Shaping a minibinder against the toxin RelE

A tryptophan on a loop marks this site on RelE, a bacterial addiction module toxin. Beside it runs a helix bearing isoleucines among charged residues, and a 94-residue helical minibinder lies across both. Every structure and outcome here is computed, with no binding measured in the laboratory.

Target sequence: MAFILILKPGAKKELDKLEYTDRIKAQIVLEIILEDPFSGKKLTGELPNQYSMRTWPFRIVYEIRKQQLIILILRIRHRKDAYR

Starting binder: MSEERRRRLRELLRRQLESDPDLSFAELYIILLAASAIEPGGELARLALERLKRAAERHGDDSWEEDMREQARERPSDRQIEAYLRVAERRARR

Predicted structure:
Amino acid sequence: MAFILILKPGAKKELDKLEYTDRIKAQIVLEIILEDPFSGKKLTGELPNQYSMRTWPFRIVYEIRKQQLIILILRIRHRKDAYR
Amino acid sequence: MSEERRRRLRELLRRQLESDPDLSFAELYIILLAASAIEPGGELARLALERLKRAAERHGDDSWEEDMREQARERPSDRQIEAYLRVAERRARR
Repeated sequence: MAFILILKPGAKKELDKLEYTDRIKAQIVLEIILEDPFSGKKLTGELPNQYSMRTWPFRIVYEIRKQQLIILILRIRHRKDAYR
Repeated sequence: MSEERRRRLRELLRRQLESDPDLSFAELYIILLAASAIEPGGELARLALERLKRAAERHGDDSWEEDMREQARERPSDRQIEAYLRVAERRARR
């Protein structure tokens, strides 16, 4: 079954404001997530089905909606931020 | 991932790097991720990084060396390595 990847508006804004090379790197990490969304680290917390993909320089948090075959990208954070 | 599959994929990545002088920044980045996962600190990762450096400098990105050092510390899982490789292979075919 094939997932589709959707960015929440906030994540879309984060992606769109990246400089050229960082935006390309982020797009590649999104392709990696689409290729195998379960390869990310499952997050423990209040909301189920959230995952984190750490591929330098990003940490991307996403939700897998398995029944709908949707990967929802929640946040795109650059790892160089000092306060994480 | 079996050692035989690692060797096959290493050969595919090497051929790409050696045969195509016009690889894009995106192609070089995913090749670098894949090569670093297969053989951390190896020759293919160094070759991909050198080419990525030149492409990154044309766009004003000078953080690539620190990026590479940090990525080596991530220690991706076998599933992540397979995903890197499948993306790299798909983009290699255009």

Each trial alters the best design so far, called the template. Swaps are always in the binder, and the partners they touch belong to the target.

Trial 1. D67V+R91W replaces two charged residues. D67, in helix 4, pairs with target K25 and hydrogen-bonds to W56, while R91, in helix 5, rests on I28 and pairs with E31. Here the swaps lower predicted binding sharply. V67 retains only packing against W56, and W91 lies on I28 and E31, hydrogen-bonding to the latter. Losing two salt bridges probably contributes, though their shares cannot be separated.

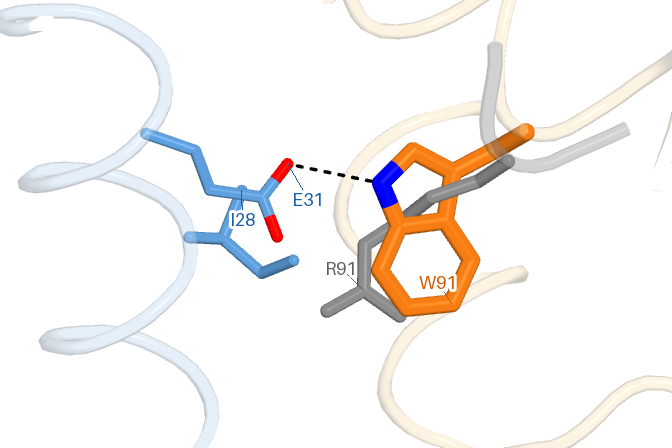
R91W beside target I28 and E31, with the old side chain gray, the new one orange and target residues blue. The close-ups each come from a single predicted structure, whose polar contacts are dashed; only those that persist from model to model count as bonds in the text.

Trial 2. F25Q+Y29I changes two aromatics in helix 2. F25 lies against target T21, I24 and K25; Y29 covers K25 and I28 and hydrogen-bonds to the W56 backbone. The variant loses predicted affinity. Q25 only grazes Y20 and T21, and I29 touches K25 and W56 without the hydrogen bond. The rings probably cover this surface better than their smaller replacements.

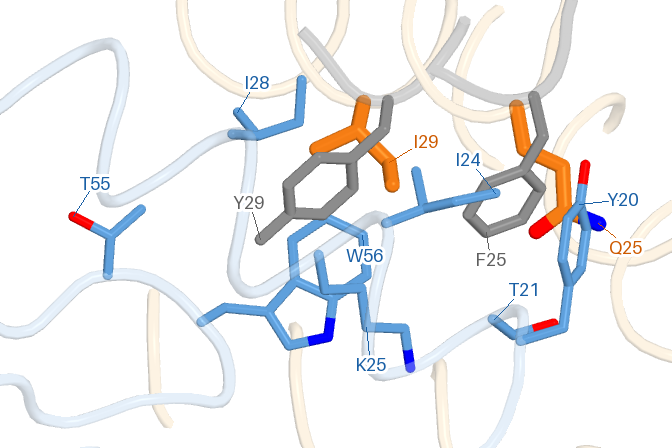
Y29I and F25Q near target T21, I24, K25, I28 and W56.

Trial 3. R79G removes a helix 5 side chain that pairs with target D36 and leans on F38 and S39. Modelled binding moves downward. Glycine hardly reaches the target, and the hydrogen bonds from binder D67 and Q80 also disappear. The arginine likely secures this end of the helix through both charge and reach.

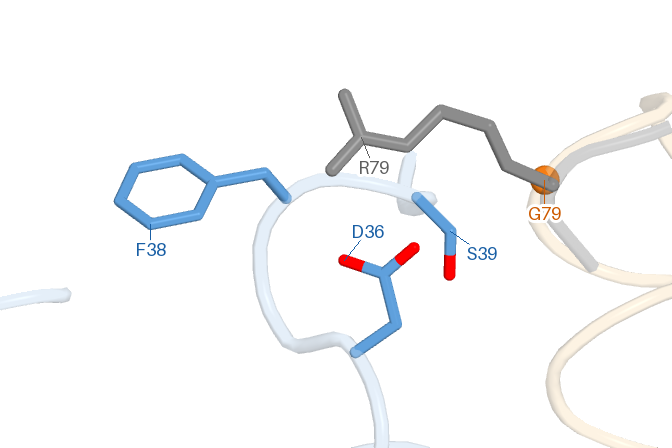
R79G with target D36, F38 and S39.

Trial 4. R86Q neutralizes a helix 5 residue that lies against target E35 and forms a salt bridge with it. With glutamine installed, the design is predicted to be a roughly equivalent binder, and the template stays. Q86 still touches E35, and binder R90, another partner of that glutamate, may make the lost charge dispensable.

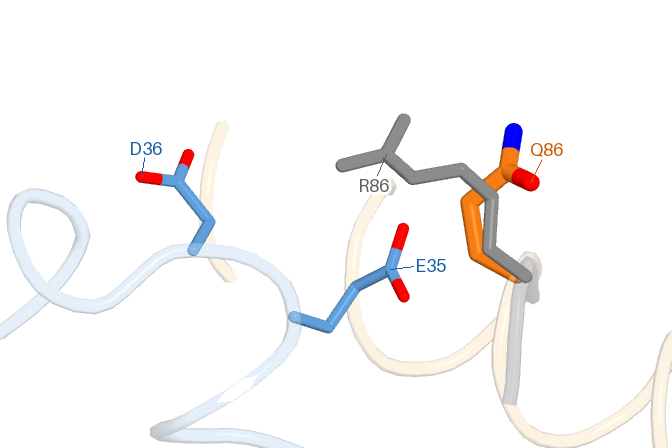
R86Q with target E35 and D36.

Trial 5. Q80F+R90L puts hydrophobic residues at two helix 5 positions. Q80 touches target S39 and M53 and hydrogen-bonds to the S39 backbone; R90 pairs with E35. The pair is computed to be strongly destabilizing for binding. The binder finds no reliable placement, so there are no new contacts to interpret and neither swap can be singled out.

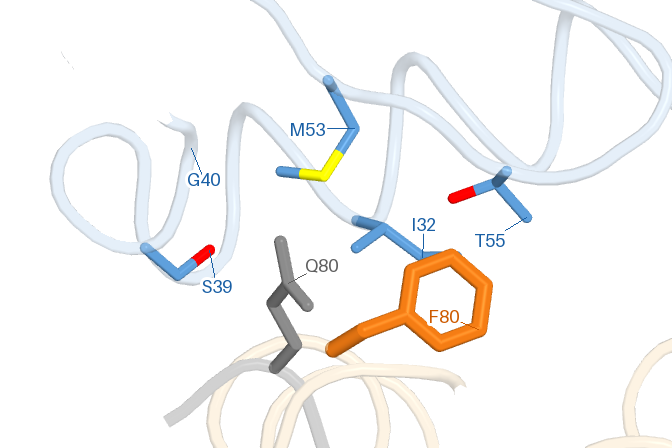
Q80F overlaid on the template's pose, near target I32, S39, M53 and T55.

Trial 6. R79F+V87N replaces the partner of target D36, along with a helix 5 valine nestled among E31, I32 and E35. Predicted binding deteriorates greatly. F79 touches only S39, and N87 exchanges the valine's packing for a hydrogen bond to E35. As with glycine at 79, the D36 salt bridge is gone, and weaker nonpolar contact at 87 may add to the cost.

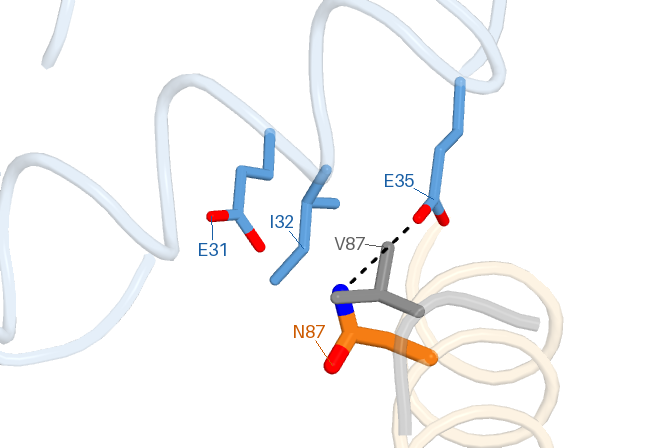
V87N with target E31, I32 and E35.

Trial 7. D67F+A83Y+Y84Q alters the aspartate linking target K25 and W56, an alanine against E35, and a tyrosine that covers I32 and hydrogen-bonds to T55. Here the swaps lower predicted binding steeply. No dependable pose emerges. Crowding by the new rings and loss of the old contacts are both plausible, but unconfirmed.

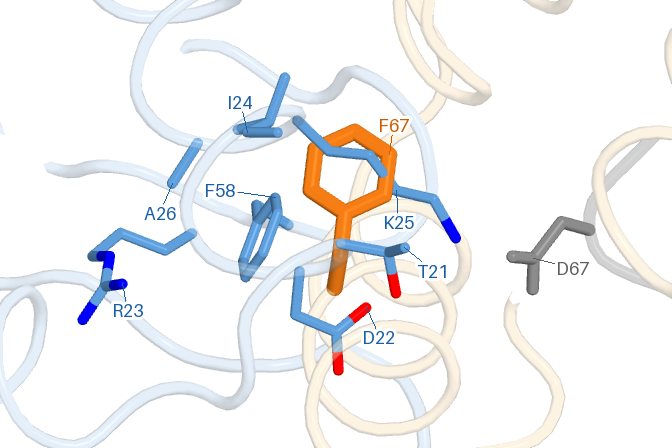
D67F overlaid on the template's pose, near target D22, K25 and F58.

Trial 8. A26K+V87E charges two small residues: A26 in helix 2, against target I28, and V87, against E31, I32 and E35. The variant loses much of its predicted affinity, and its position on the target becomes uncertain. A glutamate between two target glutamates would probably be repelled, although the lysine may also contribute.

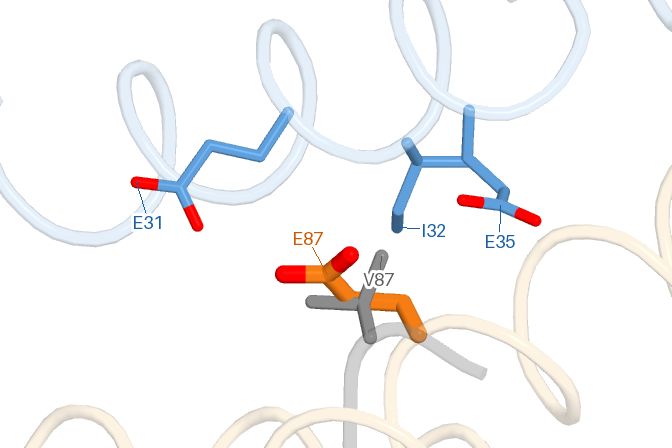
V87E with target E31, I32 and E35.

Trial 9. R90Q changes the other helix 5 arginine paired with target E35. Modelled binding moves neither clearly up nor down, so the swap is not kept. Q90 hydrogen-bonds to E35 and binder R86 remains, suggesting that either arginine can give way to glutamine while the other is present.

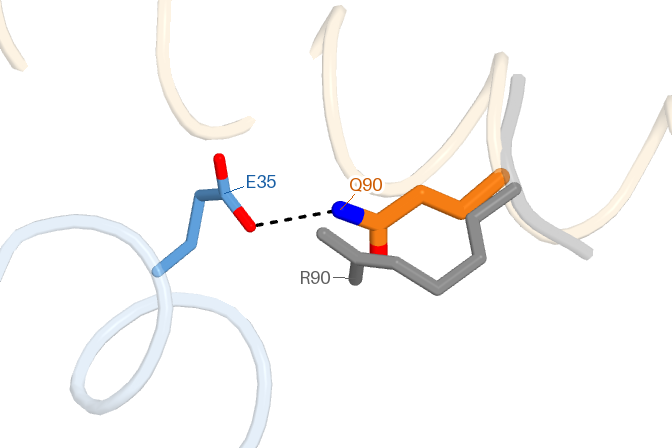
R90Q with target E35.

Trial 10. E74D shortens a loop residue that forms a salt bridge with the target's R79. With aspartate installed, the design is predicted to be a superior binder and becomes the template. D74 has no lasting target contact. Elsewhere, binder M68 meets W56 and binder R90 pairs with E31, while binder D67 and E70 each lose a contact with W56. These mixed changes do not clearly explain the gain.

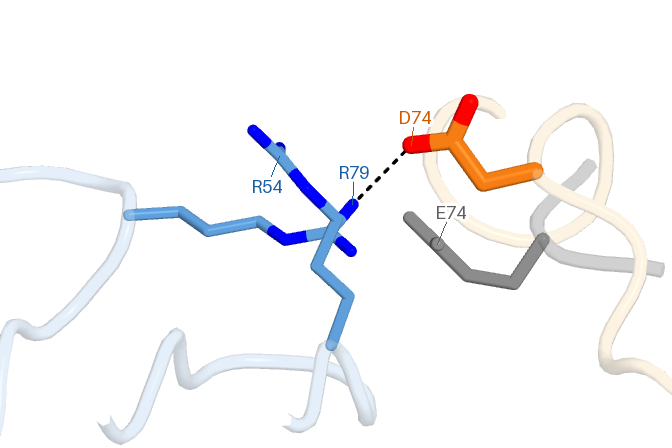
E74D with target R54 and R79.

Trial 11. I30W+Y84H+V87K changes three residues that all touch target I32; I30, in helix 2, also meets I28, and Y84 bonds to T55. The combination is computed to be severely destabilizing for binding. The binder shifts, with W30 still on both isoleucines but H84 and K87 out of steady contact. Added bulk and polarity around I32 probably disrupt a close hydrophobic fit.

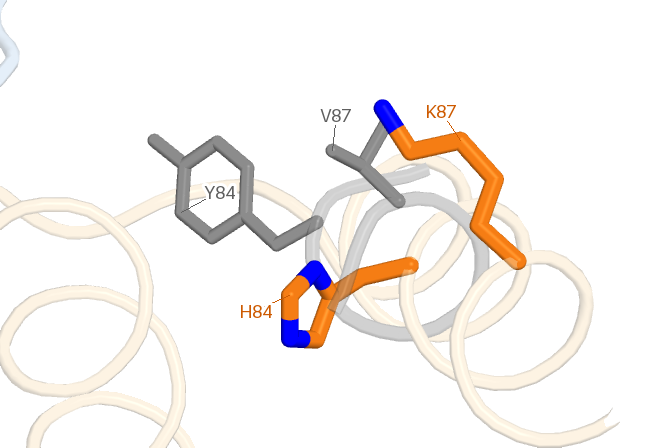
V87K and Y84H, with the previous binder overlaid on the new pose.

Trial 12. E70Q+Q71I+D74E changes two helix 4 residues and restores the loop glutamate. In the template, only Q71 of the three makes steady contact, with target W56. Predicted binding improves, and all three swaps go forward. Each now touches W56, and E74 also hydrogen-bonds to its backbone and pairs with target R79. Binder D67 regains its bonds to K25 and W56, although binder Y29, W64 and M68 stop packing on the tryptophan. A better fit around W56 is the likely reason; given trial 10, the glutamate's value may depend on its neighbors.

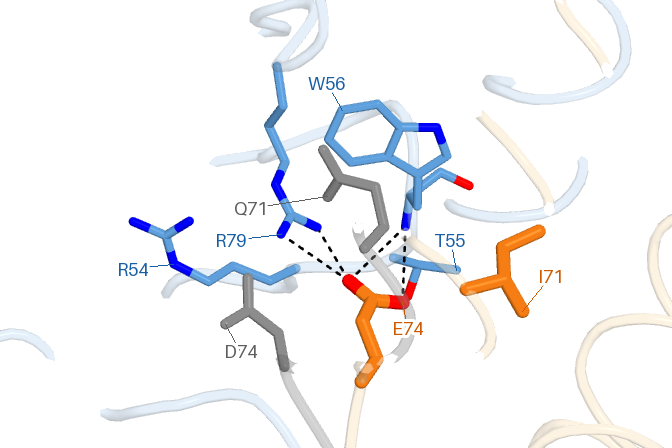
D74E and Q71I with target R54, T55, W56 and R79.

Trial 13. A26E replaces the alanine facing target I28. Here the swap lowers predicted binding. E26 reaches both I24 and I28, but that puts a carboxylate against hydrocarbon, probably at a cost in lost hydration. This fits the result for the lysine-containing variant in trial 8.

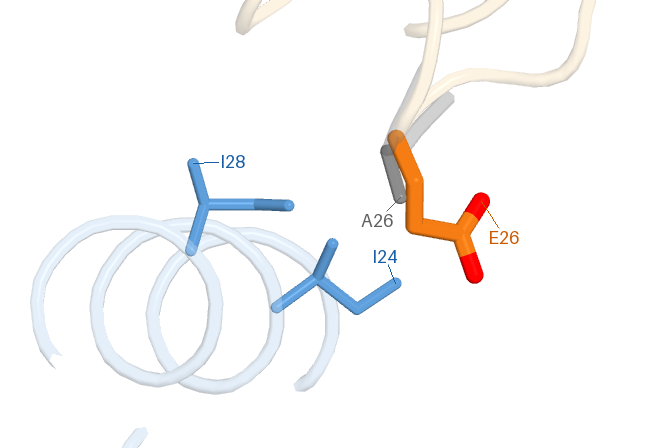
A26E with target I24 and I28.

Trial 14. E27N changes the next residue in helix 2, which has no persistent target contact. The variant keeps about the same predicted affinity and is not adopted. N27 likewise stays clear of the target, presumably why the lost charge matters little.

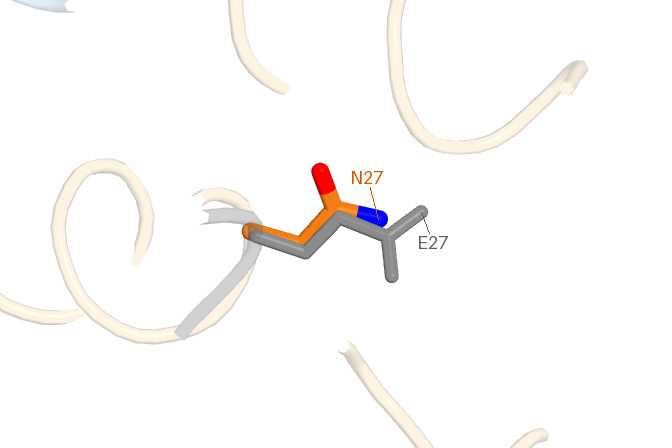
E27N, with no target residue near enough to show.

Trial 15. Q70M exchanges a glutamine lying on target W56 for methionine. Modelled binding moves neither up nor down appreciably, and glutamine stays. M70 also lies on the ring, suggesting that a long, uncharged side chain suffices, polar or not.

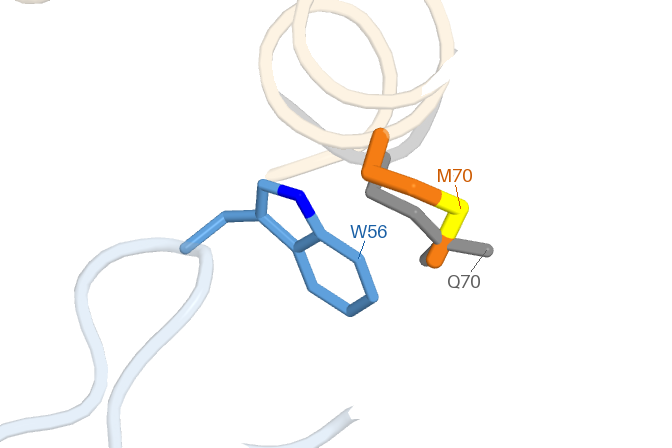
Q70M with target W56.

Trial 16. L49R+L52Y replaces two helix 3 leucines, neither in steady contact with the target. With both installed, the design is predicted to be a stronger binder and becomes the template. R49 stays away from the target, Y52 just brushes K25, and binder Y84 recovers its hydrogen bond to T55. So little direct contact explains the gain poorly; the pair may act through the binder's own packing.

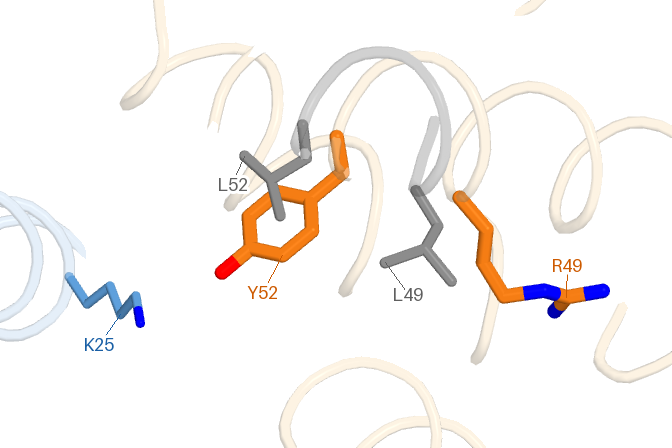
L52Y and L49R with target K25.

Trial 17. E66L+E74M removes two acids beside target W56. E66, in helix 4, lies on the tryptophan, while E74 touches it, bonds to its backbone and pairs with target R79. The pair is computed to be heavily destabilizing for binding, and no trustworthy pose remains. Both favored variants with swaps at 74 kept an acid there, so charge may matter, but E66L could equally be responsible.

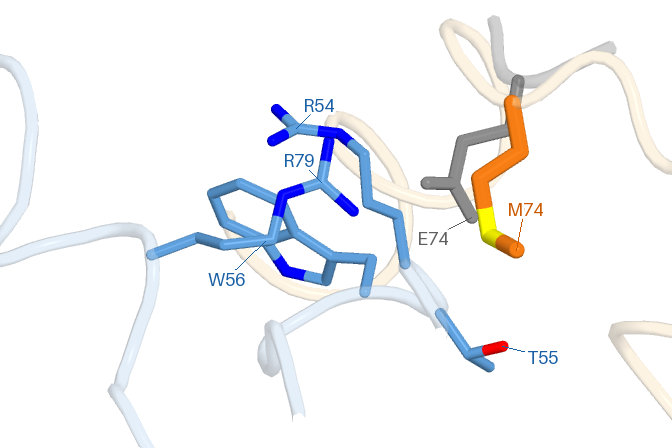
E74M overlaid on the template's pose, near target R54, T55, W56 and R79.

The best design is that of trial 16, which differs from the start by L49R+L52Y+E70Q+Q71I. Its predicted binding is far better than the starting binder's, and its interface is modelled with confidence.

Final binder: MSEERRRRLRELLRRQLESDPDLSFAELYIILLAASAIEPGGELARLARERYKRAAERHGDDSWEEDMRQIARERPSDRQIEAYLRVAERRARR

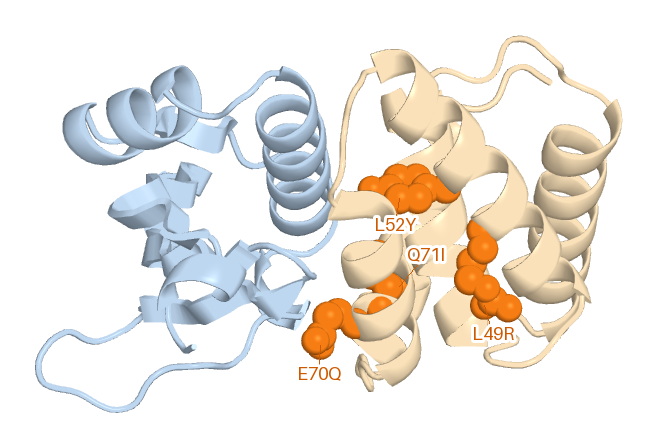
The final complex, with the target pale blue, the binder pale orange and side chains that differ from the start as orange spheres.

The predictions favor a nonpolar center over the target's I24, I28 and I32: aromatics at binder positions 25 and 29, alanine at 26, and I30, Y84 and V87 around I32. Most of these were changed only in combination, so the evidence is for the group. Around target W56, the favored arrangement is a long neutral side chain at binder position 70, isoleucine at 71 and acids at 66, 67 and 74, the last two pairing with target K25 and R79.

Along the target's acidic edge, the predictions favor arginine at binder position 79 for D36, with R91 retained opposite E31. Either binder R86 or R90 can become glutamine opposite E35. What to avoid, on this evidence, is charge at binder position 26, polar residues at 87, removal of the arginine at 79, and combinations that trade the polar contacts around the rim for hydrophobic side chains.